Researcher: The target is a bacterial putative Se/S carrier protein-like domain-containing protein.

Target sequence: MKKKELKLVVTFHTTADAMAMEKACKEQEVPGRIIPVPRAISAGCGLAWCAGLSDREQIMAMMKKTGIEEEEIHECLV

Starting minibinder sequence: PVDVDKMSDEEVINRWKKVAEKNGETSLIDSILDFFEELEDPEYDEDEREYIYRQIIKFLKNFLKEVQAQEANQ

Backbone model:
Amino acid sequence: MKKKELKLVVTFHTTADAMAMEKACKEQEVPGRIIPVPRAISAGCGLAWCAGLSDREQIMAMMKKTGIEEEEIHECLV
Amino acid sequence: PVDVDKMSDEEVINRWKKVAEKNGETSLIDSILDFFEELEDPEYDEDEREYIYRQIIKFLKNFLKEVQAQEANQ
């Protein structure tokens, strides 16, 4: 079992927002990847965006510009 | 409209693939298939494997419900 790292995890109310997030991040080369929502988080539609803590500002700026609304933002061991 | 909550896991997966391909969402298809492949790792904790699988199926069911709701609003 690999060591877990503290990561930024962003959940979404709908699958449409999660898909828009992945599409926008891939197109704009914003760091991160889709992951299953960790057990520690009770929110979300099943999948969340996971990225490094240092990427927070870049991710939030892109979401605001693109119009993607988060449900919750967490820092959790992944 | 079909009751997504009564669909089998296999039917959910197959239906999602068709709809996602039609909508041009191929990158997410690849990501989800990668998750299914990761879950085949024999070193994976069985309890965690089941949890992850259920989160993926939850996502796919939510997707199908959202698509149905969108179509009904037209």

Modeller: Every structure and outcome here is a computed prediction, and none rests on a binding measurement.

Researcher: What happens with E38Y, in the binder's second helix?

Modeller: The modelled interface is essentially unchanged. Neither the glutamate nor the tyrosine keeps a steady contact with the target, so the aromatic ring adds no lasting packing. Elsewhere, binder S27 gains a hydrogen bond to target K26 and binder Y51 packs against target V37, while binder I32 loses touch with target L47. These shifts bring no net benefit, and the starting design remains the parent sequence, the one on which new mutations are made.

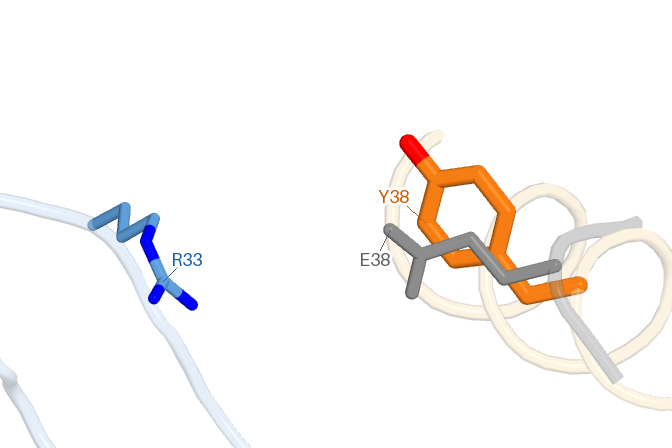
E38Y near target R33, with the old side chain in gray, the new one in orange and target residues in blue. The close-ups each come from a single predicted structure, whose polar contacts are dashed; a bond that most other predictions lack is treated as absent in the text.

Researcher: And S27L, near the start of that helix?

Modeller: This mutation improves the modelled interface. Serine hydrogen-bonds to target E22 and rests against target K26. Leucine gives up the hydrogen bond but keeps the packing on K26. Binder F35 also picks up target L47, while binder I32 loses that residue and binder L28 loses its contacts with target E22.

A lysine has a long hydrocarbon stretch beneath its charged tip, and leucine may cover it better than a small polar serine can. That is an inference, since the contacts alone show no obvious gain. S27L is carried into the parent sequence.

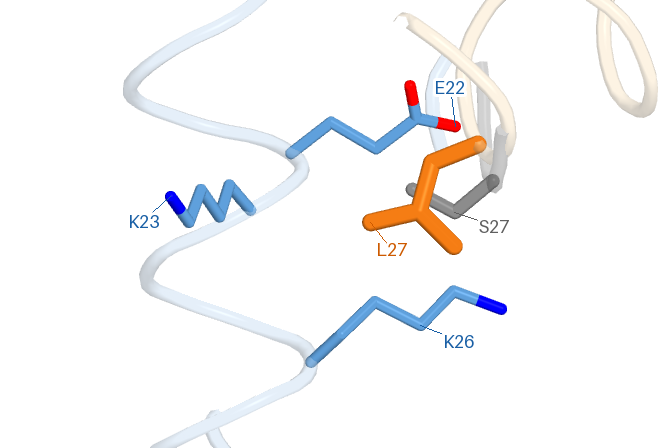
S27L with target E22, K23 and K26.

Researcher: What does F59Y do in the binder's third helix?

Modeller: The modelled interface deteriorates. Phenylalanine packs against target T15, C45, G46 and L47, and tyrosine touches the same residues, so the contacts do not explain the loss. The only chemical difference is a hydroxyl group. Burying one usually costs energy unless it finds a hydrogen-bond partner, and it makes no such bond with the target here. The parent sequence keeps F59.

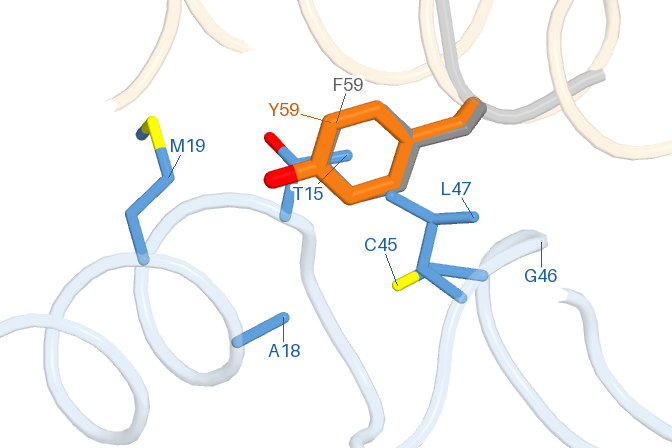
F59Y among target T15, A18, M19, C45, G46 and L47.

Researcher: How does the L28Y variant fare, in the second helix?

Modeller: Here the modelled interface deteriorates. Leucine lies against target M19, a good match between flexible, nonpolar side chains. Tyrosine makes no steady contact with the target. Its longer, rigid ring probably cannot settle where leucine does, so a larger side chain ends up providing less packing. L28 stays.

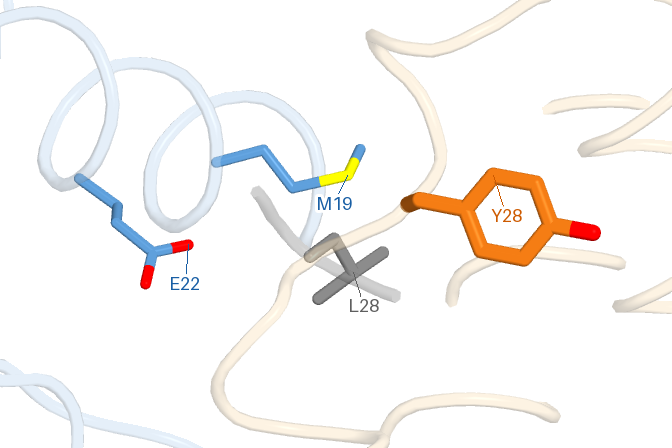
L28Y beside target M19 and E22.

Researcher: What about F35N, further along the second helix?

Modeller: With asparagine, the modelled interface improves. Phenylalanine packs against target I34, I35, P36 and L47. Asparagine replaces all that with a hydrogen bond to the backbone of target I34, which lies in a strand. Contacts also appear further along the binder: E38 forms a salt bridge with target R33, D41 forms one with target K2, and E43 packs against that same lysine.

An amide is well suited to pairing with an exposed strand backbone. Removing the bulky ring may also let this part of the binder sit more comfortably against the target. F35N joins S27L in the parent sequence.

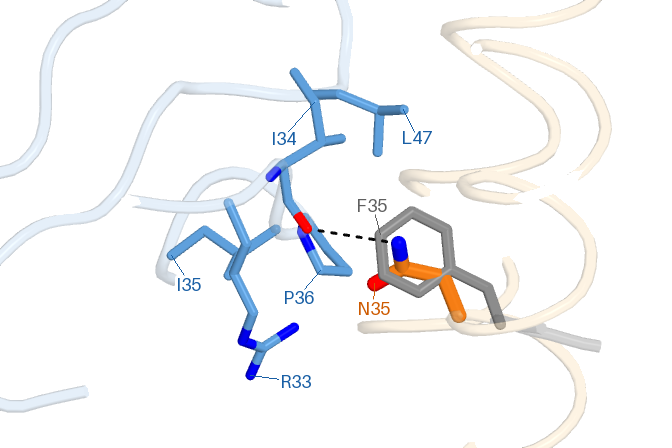
F35N with target R33, I34, I35, P36 and L47.

Researcher: What does asparagine do in the third helix, as F59N?

Modeller: The modelled interface deteriorates sharply. The phenylalanine bridges target T15 and the stretch from C45 to L47, but with asparagine the prediction no longer places the binder reliably, so there are no new contacts to interpret. A short polar side chain presumably cannot fill the space left by the ring. Together with the tyrosine result, this suggests that the site favors a large, fully nonpolar group. F59 is retained.

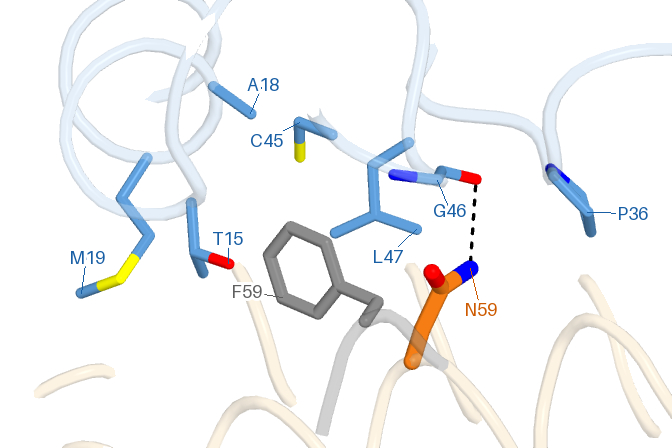
F59N with target T15, A18, M19, P36, C45, G46 and L47.

Researcher: Suppose the new asparagine in the second helix becomes leucine, N35L?

Modeller: That leaves the modelled interface about level. The hydrogen bond to the backbone of target I34 gives way to packing on target P36 and L47, and binder E43 and Y44 lose their packing against target K2.

Since leucine does about as well without that hydrogen bond, the bond is unlikely to be the whole reason asparagine outperforms phenylalanine. Size fits all three results better: a medium side chain, polar or nonpolar, seems preferable to the ring. The parent sequence keeps N35.

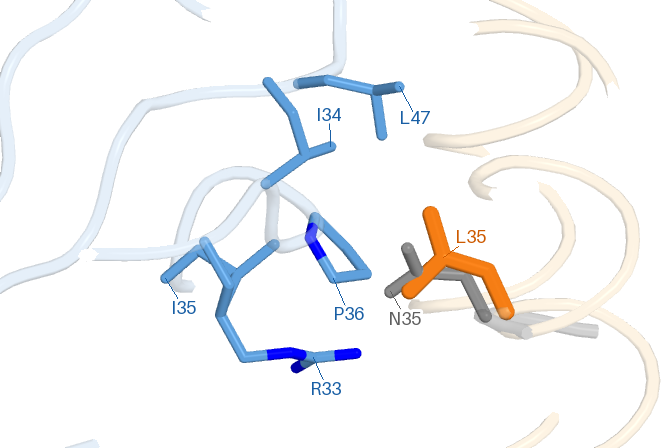
N35L alongside target R33, I34, I35, P36 and L47.

Researcher: How about E66H, toward the end of the binder's third helix?

Modeller: There is a large deterioration in the modelled interface. Glutamate packs against target T14 and T15, hydrogen-bonds to T15, and accepts hydrogen bonds from the backbone of T15 and A16. Those residues begin a target helix, where backbone NH groups lack partners within the helix and a negative carboxylate makes a natural cap. Histidine only grazes A16.

Elsewhere, binder N35 and I56 gain packing on target P36, and binder K58 bonds to the backbone of target A43. Binder L27 loses target E22 and K23, and binder E43 loses target K2. The missing cap is the likeliest cause of the decline, and E66 stays.

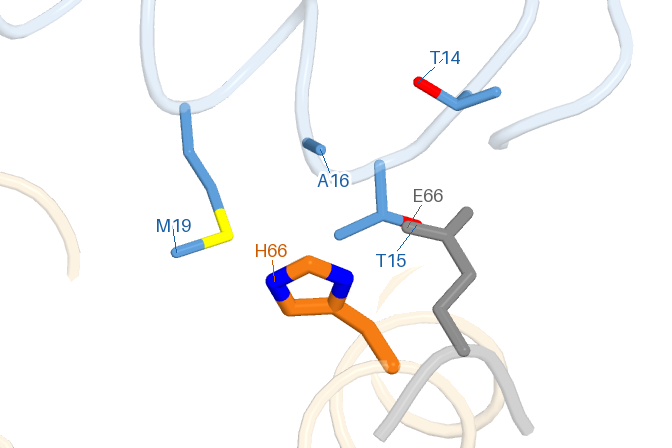
E66H near target T14, T15, A16 and M19.

Researcher: What comes of I52L, also in the third helix?

Modeller: The result is an improved modelled interface. Both isomers pack against target P36, so the visible differences lie elsewhere. Binder E43 gains a backbone-to-backbone hydrogen bond with target K2, binder E48 gains a salt bridge with target K4, and binder Q55 packs on target V37. In exchange, binder L27 loses target K23, binder E38 loses its bridge to target R33, and binder Y51 loses its bond to the backbone of target V37.

Leucine branches further from the backbone than isoleucine and generally sits more easily in a helix, which may allow a better fit around the proline. I52L is added to the parent sequence.

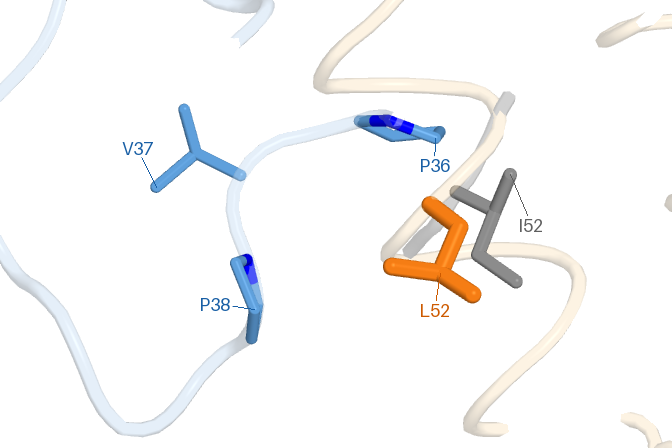
I52L with target P36, V37 and P38.

Researcher: And V12A, in the binder's first helix?

Modeller: It makes no appreciable difference to the modelled interface. Neither valine nor alanine has a steady contact with the target, so trimming this side chain removes nothing from the contact surface. The parent sequence keeps V12.

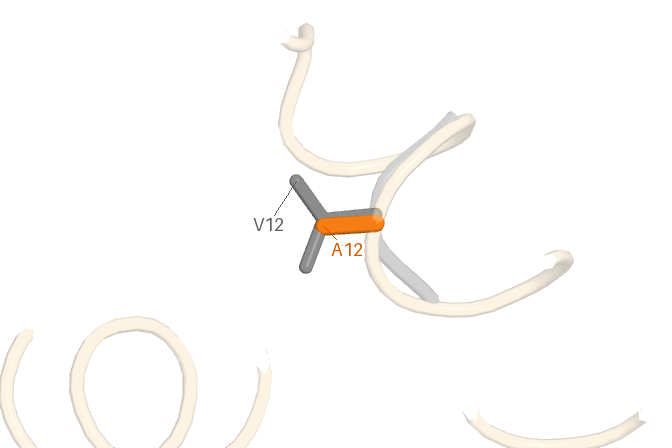
V12A, with no target residue near enough to be drawn.

Researcher: What is the effect of Q55H, in the third helix?

Modeller: The modelled interface deteriorates severely. Glutamine packs along target P36 and V37, whereas the histidine variant has no reliably predicted placement on the target. Glutamine is slim and flexible, and a rigid imidazole ring may not fit the same space, though without a dependable structure that remains a guess. Q55 is kept.

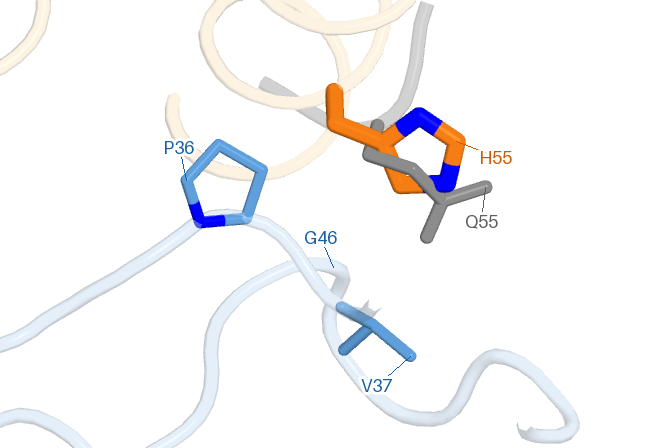
Q55H near target P36, V37 and G46.

Researcher: What about P1G, at the binder's amino terminus?

Modeller: The modelled interface holds steady. Glycine is much more flexible than proline, but this residue sits in a loop and makes no lasting target contact in either form. The mutation is not carried forward.

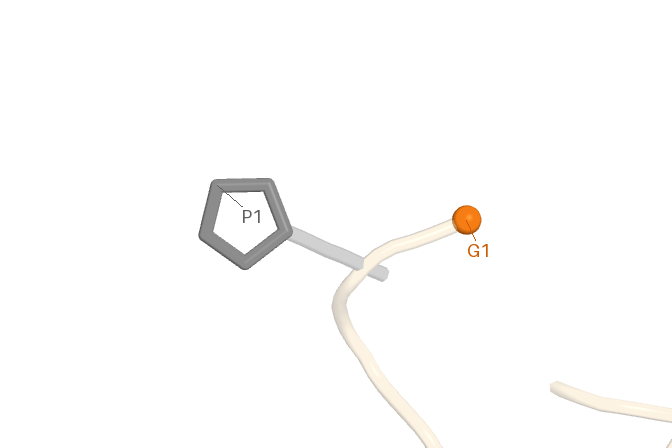
P1G, with the old binder laid onto the new pose and no target residue close enough to be shown.

Researcher: How does F63Y turn out, in the third helix?

Modeller: Little changes in the modelled interface. Tyrosine packs on target T15 and M19 just as phenylalanine does, and binder L27 regains contact with target K23. The same substitution is unfavorable at binder position 59, so the hydroxyl may have more room here, or better access to water. With no clear gain, F63 remains in the parent sequence.

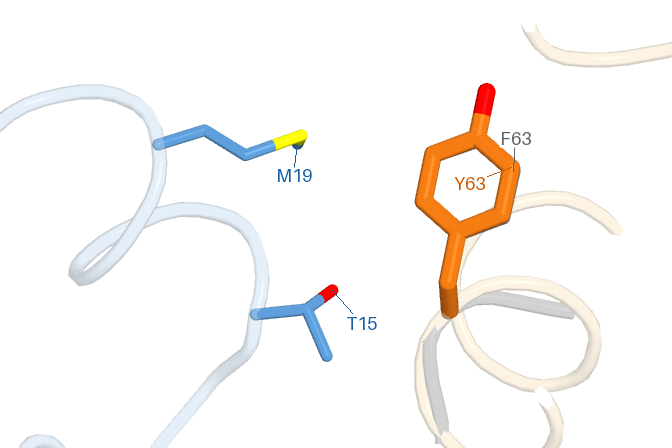
F63Y against target T15 and M19.

Researcher: And D47G, near the start of the binder's third helix?

Modeller: The modelled interface is much the same. Aspartate forms a salt bridge with target R39, while glycine scarcely reaches that arginine. Salt bridges exposed to water often contribute little, and binder E48 still pairs with R39, which may explain why the loss is tolerated. The parent sequence retains D47.

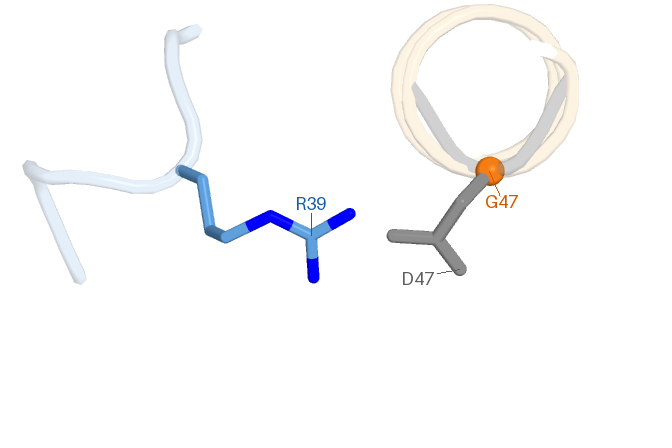
D47G beside target R39.

Researcher: What happens next door, with E48D?

Modeller: This variant neither improves nor worsens the modelled interface noticeably. Aspartate is shorter than glutamate by a methylene group, yet it keeps the salt bridges to target K4 and R39. Those long, flexible side chains can probably adjust to either acid. E48 stays.

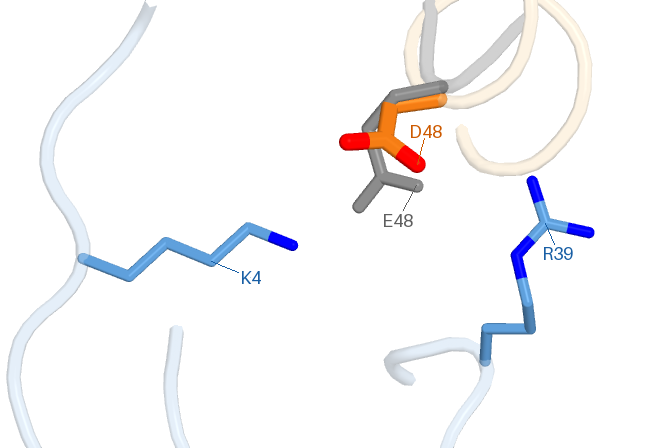
E48D with target K4 and R39.

Researcher: What does E66Y do, near the end of that helix?

Modeller: It makes the modelled interface deteriorate greatly. Tyrosine packs on target A16 but loses glutamate's contacts with T14 and T15, along with all its hydrogen bonds to the start of the target helix. Binder Q55 gains packing on target G46, while binder K58 loses it and binder L27 loses target E22. Like histidine, tyrosine can form hydrogen bonds in principle, but neither ring reproduces the carboxylate cap. The parent sequence keeps E66.

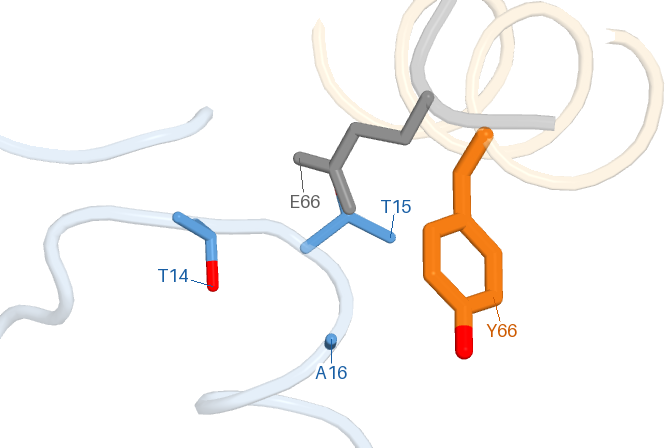
E66Y near target T14, T15 and A16.

Researcher: Which design comes out best overall?

Modeller: The one carrying S27L, F35N and I52L. Its modelled interface is greatly improved over the starting design's and is predicted with confidence.

Final sequence: PVDVDKMSDEEVINRWKKVAEKNGETLLIDSILDNFEELEDPEYDEDEREYLYRQIIKFLKNFLKEVQAQEANQ

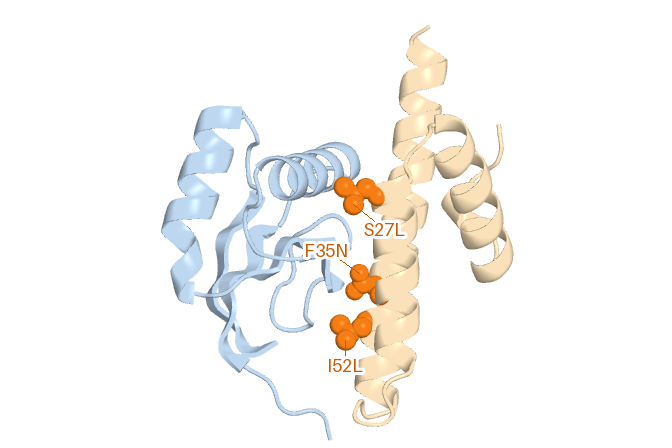
The whole final complex, with the target in pale blue, the binder in pale orange and the side chains that differ from the start as orange spheres.

Researcher: So what does this target want from a binder?

Modeller: The predictions favor an interface anchored by the binder's third helix: glutamate at 66 to cap the target helix at T15 and A16, phenylalanine at 59 against target T15 and C45 to L47, and glutamine at 55 along target P36 and V37. Around these, they favor leucine at 52 on target P36, at 28 on target M19 and at 27 on target K26. Position 35 does best with a medium side chain, either asparagine or leucine.

There is more freedom at binder position 63, which accepts phenylalanine or tyrosine, and near target K4 and R39, where position 48 takes either acid and the charge at 47 appears dispensable. The changes to avoid, according to the predictions, are histidine or tyrosine at 66, histidine at 55, added polarity at 59, and bulky aromatic rings at 28 and 35.